Designing a minibinder against acyl-CoA thioesterase YbgC

The target was the acyl-CoA thioesterase YbgC from Pseudoruegeria.

Target sequence: MDLPFLRPLSPELLAAQGVPGAFRYGLADRVRFQEVDALLHANNVAYVAWFETLRTRYLRDTGILDCFDGFPAFVVAEQTVRYRAPLLLDQPYVAAGRTVRVGRSSFSQEYVLMAEGRLCAEGSAQMVYLDPQSGKGRPLPEAARRIFIERDGAEG

Starting binder sequence: GEEGDRVATIKVRTIDGDDPTRPSVVSVELTASEWPEYTQTTRYERLDDDTWLVTHIFEFENVDPADLSFEVSYAGGELEVLEVRFERR

Predicted structure:
Amino acid sequence: MDLPFLRPLSPELLAAQGVPGAFRYGLADRVRFQEVDALLHANNVAYVAWFETLRTRYLRDTGILDCFDGFPAFVVAEQTVRYRAPLLLDQPYVAAGRTVRVGRSSFSQEYVLMAEGRLCAEGSAQMVYLDPQSGKGRPLPEAARRIFIERDGAEG
Amino acid sequence: GEEGDRVATIKVRTIDGDDPTRPSVVSVELTASEWPEYTQTTRYERLDDDTWLVTHIFEFENVDPADLSFEVSYAGGELEVLEVRFERR
């Protein structure tokens, strides 16, 4: 099986890459030149960007974005990355994510980053659906909540 | 060296017409002679209509802190950095 870049991986491909079974959505890519430092290691900021891409594509591909009128203002309240092993220029990786909790105006996700069958990073993000005028959280559409819960079994 | 957390606190002001998610582009890059294992937690707190506090907490395991270098960076010209504070805890 070819490992397609930036397209949702099948369950079989996810398992073949060592992604834990709880993660049902993942994307493959490779480390790009602009993402590495002088030692050809991907810098810490690149991992954050990879998880952001994963999160955005998850929201699009699951249909959650379609539940909103226009692009929703999601802001990161908090995010965490545990860096376990470096990635090098041109190294292929798989980033996988799942939604673990859905609140009234928020959702929380967990991420893993796999390369060569090894867990290289773990991450999490707490996201808030924001009214940009007031700065307050807005309720998630019920249709979006259903997708979060049905897709990953998120607590909600 | 000894283990210790590092905390970078960056206060920024958004400039005219900015996306409310703009503070997420403020980052702290780590440079080290050897790649450490660590956890980086980032928090975003709105202080005012146009000001934000971005906090990066680095938790290292078995790394000599003297070999680490931190650099604040951001994308675009749409932010004004008001204050940068680095502390050791």

All structures and binding outcomes here are computer predictions rather than measurements.

The first mutant changed the binder's Y to T at position 44, and was expected to neither help nor hurt. Y44 sat in the binder's third strand, where its backbone paired with target A77 while its side chain lay against target V76 and hydrogen-bonded to target Q79. Threonine kept only the backbone pairing, which suggested that the ring's contacts were dispensable. The starting design remained the baseline, the design to be edited and compared against until something improved on it.

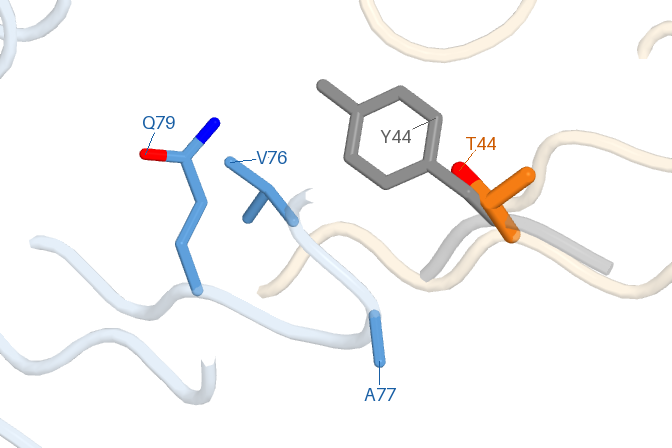
Y to T at binder position 44 beside target V76, A77 and Q79, with the old side chain gray, the new one orange and target residues blue. The close-ups each come from a single predicted structure, whose polar contacts are dashed; only those that persist from model to model count as bonds in the text.

Changing L to S at position 30, in the second strand, was expected to hurt. The backbone of L30 had hydrogen-bonded to target N44, whereas serine made no lasting contact. Binder V28 also lost its bond to target N44, and binder S27 left target V45. New contacts from binder R22 to target E52 and binder V25 to target V45 did not compensate. Since serine has the same backbone groups, leucine's greasy side chain may have been holding the strand in position.

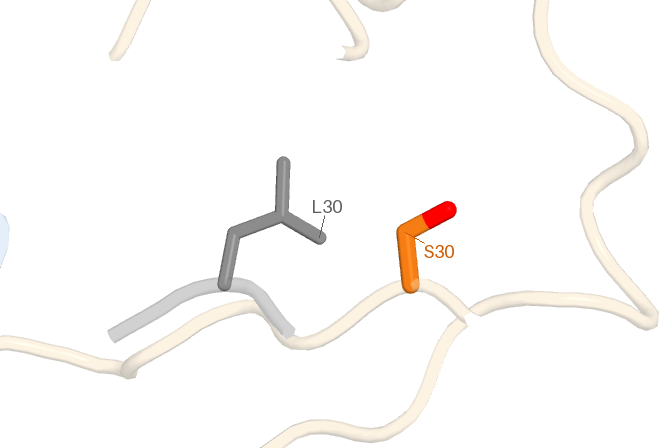
L to S at binder position 30, with the old binder overlaid on the new pose.

R to M at position 46 left predicted binding about the same. This third-strand arginine had only grazed target P132 and G135, and methionine settled against G135. Trading a charge for a small nonpolar contact seemed to matter little at the rim of the interface.

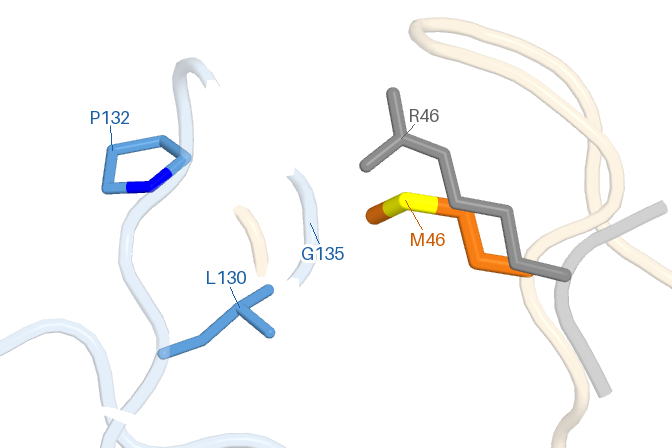
R to M at binder position 46, with target L130, P132 and G135.

The next mutant, Q to R at position 40 in the third strand, was expected to hurt. Glutamine had paired its backbone with target V81 and hydrogen-bonded to target N44 and Y83. Arginine kept the bonds to V81 and N44, but merely leaned on Y83. Binder S27 and L30 also lost their contacts with target V45 and N44, so the longer, charged side chain may have crowded the second strand away.

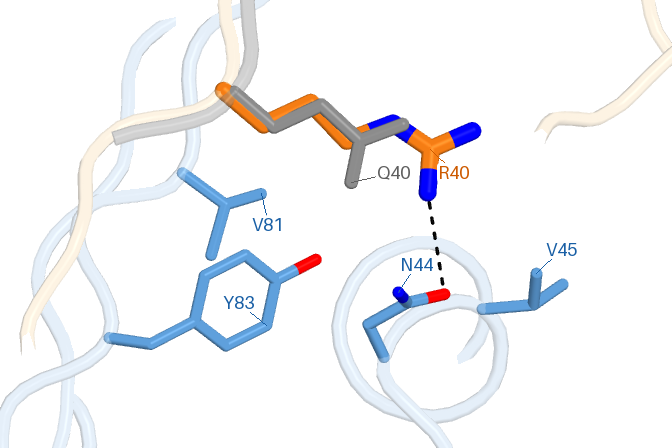
Q to R at binder position 40, with target N44, V45, V81 and Y83.

No real difference was predicted for R to E at position 46. Glutamate gave up arginine's faint contact with target P132 and G135 and found nothing in its place. With positive, neutral and negative side chains all faring alike, this position appeared to contribute little.

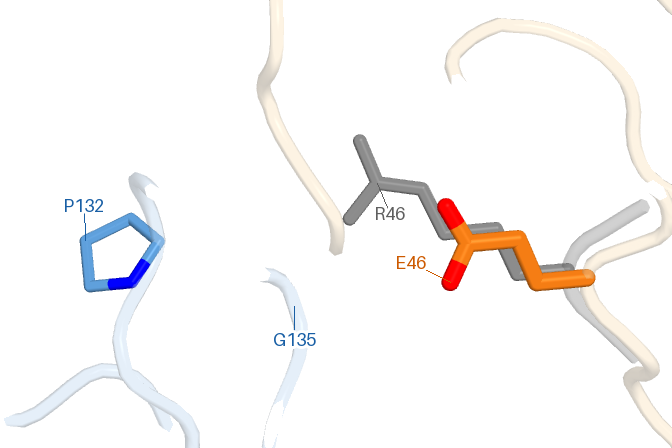
R to E at binder position 46, with target P132 and G135.

Replacing Y with P at position 38 was expected to hurt badly. In the third strand, Y38 had both paired its backbone with target Y83 and rested against that residue. Proline, which has no backbone NH to donate, did neither. The binder shifted, and its Q40 took over the pairing with target Y83, suggesting that the strand had slipped out of register. Binder L30, W35 and E37 lost their respective contacts with target N44, H41 and R82.

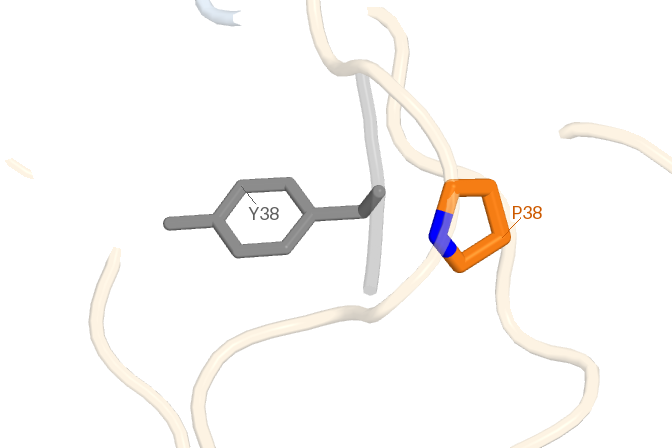
Y to P at binder position 38, with the old binder superimposed on the new pose.

With A to T at position 32, predicted binding hardly moved. This second-strand alanine had only brushed target L39, and threonine made no persistent contact. Binder S27 and L30 again let go of target V45 and N44, this time at no evident cost, so losing those contacts alone probably did not explain the earlier setbacks.

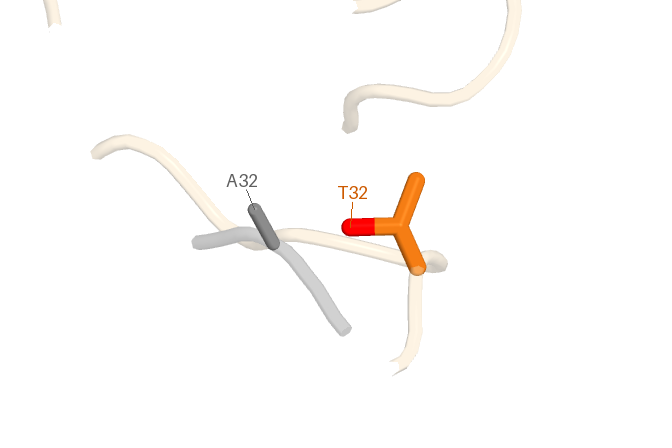
A to T at binder position 32, with the old binder overlaid on the new pose.

Q to L at position 40 was expected to help, and this mutant became the baseline. Leucine preserved the backbone pairing with target V81 but could not make glutamine's hydrogen bonds to target N44 and Y83. Elsewhere, binder T21 came against target V76 and bonded to its backbone, and binder R22 formed a salt bridge with target E52, while binder E37 lost its bridge to target R82. A polar group at an interface must shed water, and its new bonds do not always repay that cost. Leucine may have avoided this penalty, or let the loop carrying T21 and R22 sit closer.

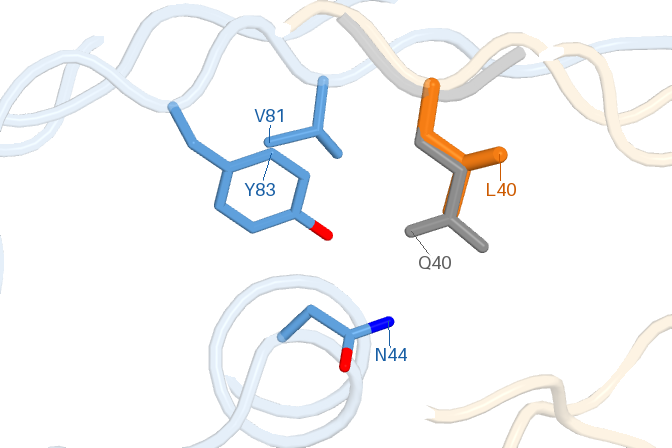
Q to L at binder position 40, with target N44, V81 and Y83.

A change from E to D at position 29, in the second strand, was expected to hurt a great deal. Glutamate had lain against target N43, but aspartate, one carbon shorter, made no stable contact. Binder L30 lost its bond to target N44, and binder W35 came off target R84. Holding the charge closer to the backbone may have unsettled the strand, though the lost contacts seemed too modest to explain so large a drop.

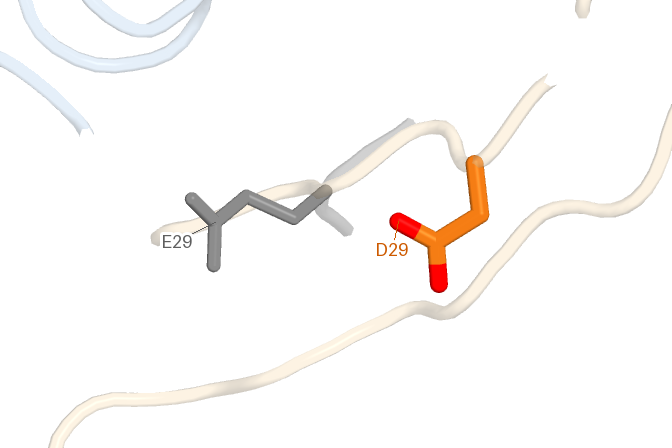
E to D at binder position 29, with the old binder superimposed on the new pose.

For R to F at position 22, the expectation was that it would hurt severely. This loop arginine had formed the salt bridge with target E52, and phenylalanine, an uncharged ring, found no partner. Next door, binder P23 lost its hold on the target helix at V48, A49 and E52. Binder V25 and V26 picked up target V45 and N44 instead. The damage probably reflected displacement of the loop as well as loss of the charge pair.

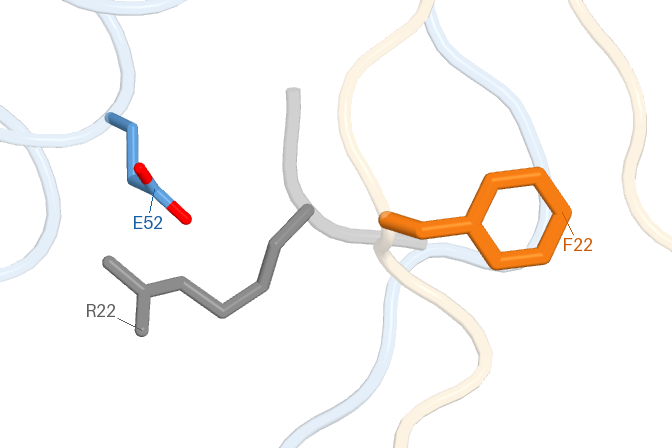
R to F at binder position 22, with target E52.

The mutant with V to A at position 25 was expected to help, and became the new baseline, keeping L40. Neither side chain at this loop position made sustained contact with the target. Binder R22 now nestled against target E52 in addition to bridging it, while binder E29 left target N43. The benefit was presumably indirect, with the smaller residue perhaps letting the loop settle against the helix.

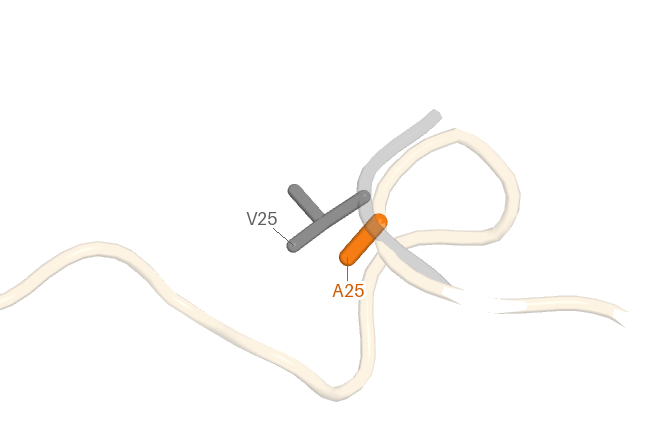
V to A at binder position 25.

E to N at position 29 was expected to make little difference. Both residues only skimmed target N43, N44 and V45. Asparagine is about as short as aspartate, so length alone was unlikely to explain the earlier drop, and a charge near the backbone remained a candidate. However, the baseline had changed between those mutants, which made the comparison imperfect.

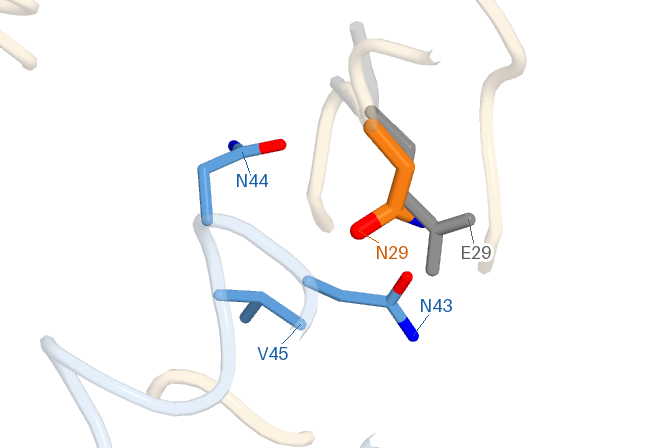
E to N at binder position 29, with target N43, N44 and V45.

Predicted binding was essentially unchanged by A to S at position 66. Neither residue in this loop engaged the target, so the added hydroxyl had no evident role at the interface.

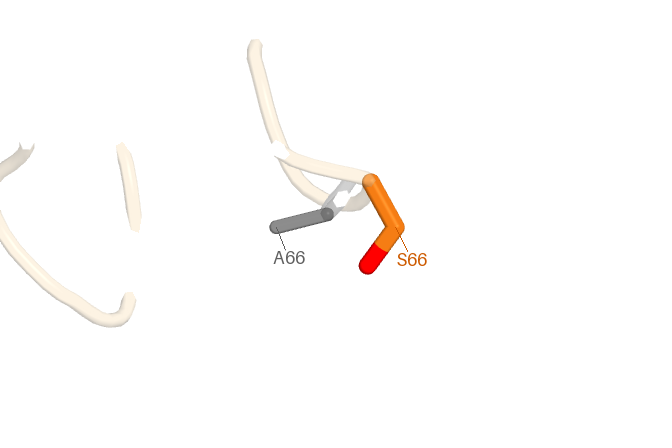
A to S at binder position 66.

Swapping L for E at position 40 was expected to hurt. Glutamate kept the pairing with target V81, restored hydrogen bonds to target N44 and Y83, and pressed against Y83. Binder P20 and E29 also gained contacts with target V75 and N43. However, binder T21 lost its grip on target V76, and binder R22 no longer lay snugly against target E52. Glutamine, arginine and glutamate had all bonded to N44, yet leucine fared best, suggesting that a polar group here cost more than its bonds returned.

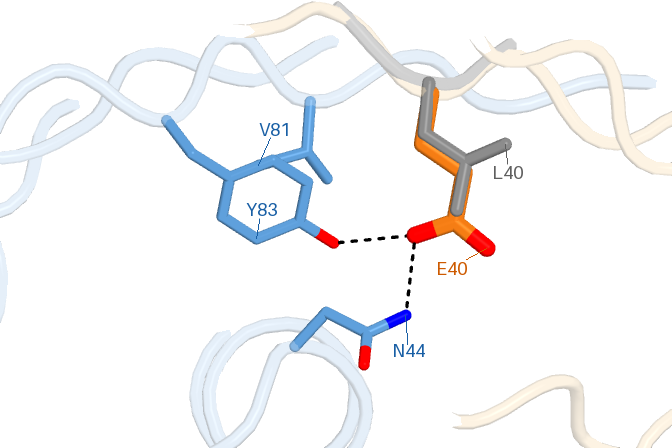
L to E at binder position 40, with target N44, V81 and Y83.

P to S at position 23 was predicted to be roughly neutral. The loop proline had rested on target V48, A49 and E52. Serine stayed against V48 and A49 and hydrogen-bonded to E52 through both backbone and side chain, while binder R22 lost its contact and salt bridge with that residue. One way of engaging E52 had apparently replaced another. Unlike the phenylalanine mutant, this one kept position 23 on the helix.

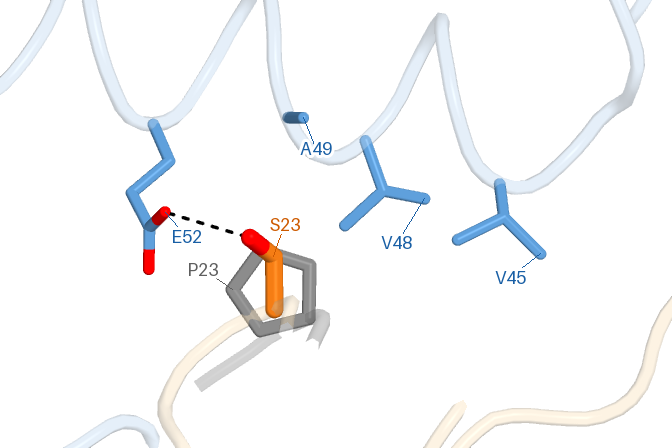
P to S at binder position 23, with target V45, V48, A49 and E52.

Changing T to I at position 42 was expected to bring neither gain nor loss. Both residues are branched near the backbone, which suits a strand, and both paired with target Q79. Isoleucine added side-chain contact with Q79, and binder E29, T39 and L40 gained contacts with target N43, R82 and Y83, respectively. These gains may have been offset as binder T21 left target V76 and binder R22 loosened against target E52.

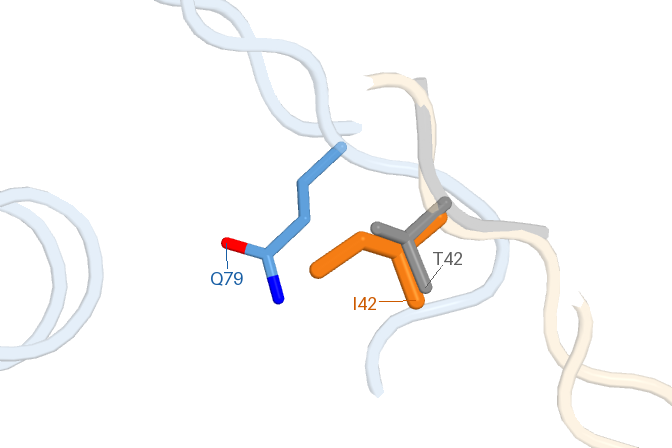
T to I at binder position 42, with target Q79.

Y to L at position 38 was expected to hurt substantially. Leucine retained both the backbone pairing and the side-chain contact with target Y83, so the local contacts did not explain the result. Farther away, binder T21 lost its bond to target V76, and binder R22 and E37 eased off target E52 and R84, although binder Y44 gained contact with target A77. Tyrosine's broad, flat ring may have seated the binder in a way that leucine could not.

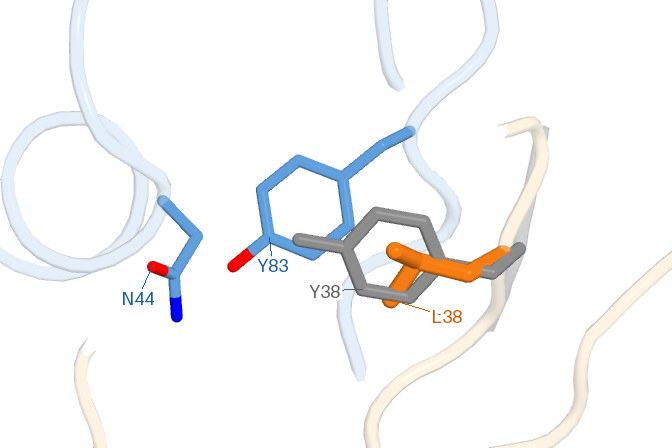
Y to L at binder position 38, with target N44 and Y83.

The change from Y to H at position 38 was also expected to hurt, though less than leucine or proline. Histidine kept the pairing and contact with target Y83 and added a hydrogen bond to target N44. Its smaller, more polar ring seemed to be a partial substitute for tyrosine, and the extra bond did not close the gap.

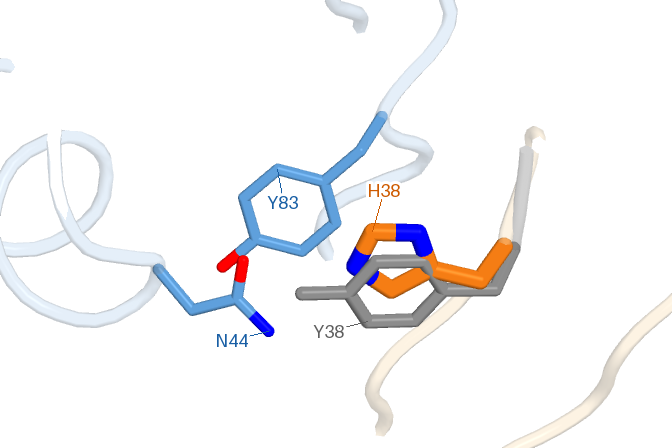
Y to H at binder position 38, with target N44 and Y83.

The best design overall carried Q to L at position 40 and V to A at position 25. It was predicted to bind far better than the starting design, and its interface was modelled with confidence.

Final binder sequence: GEEGDRVATIKVRTIDGDDPTRPSAVSVELTASEWPEYTLTTRYERLDDDTWLVTHIFEFENVDPADLSFEVSYAGGELEVLEVRFERR

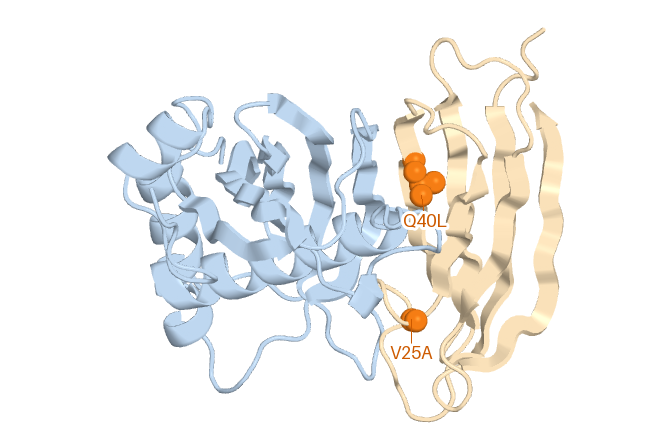
The final complex, with the target pale blue, the binder pale orange and the side chains that differ from the start shown as orange spheres.

For this target, the predictions favored a binder that paired a strand with the target's own, joining binder positions 38, 40, 42 and 44 to target Y83, V81, Q79 and A77. Position 38 did best with the large aromatic ring of tyrosine, and position 40 with nonpolar leucine. Positions 42 and 44 tolerated the substitutions tried, while position 46 was indifferent to charge. Binder W35 lay against target H41, Y47, Y83, A85 and P86, and binder R43 and E61 formed salt bridges with target E78 and R82, but none of these was varied, so their worth remained untested.

The predictions also favored a loop held against target V75, V76 and the helix bearing V48, A49 and E52. That meant a polar partner for E52, either binder R22 or a serine at position 23, and a small residue at position 25. In the second strand, which ran past target N44 and V45, leucine was preferred to serine at position 30. They argued against proline, leucine or histidine at binder position 38, a charge at 40, phenylalanine at 22 and aspartate at 29. Extra side-chain hydrogen bonds were not in themselves a reason to expect tighter binding.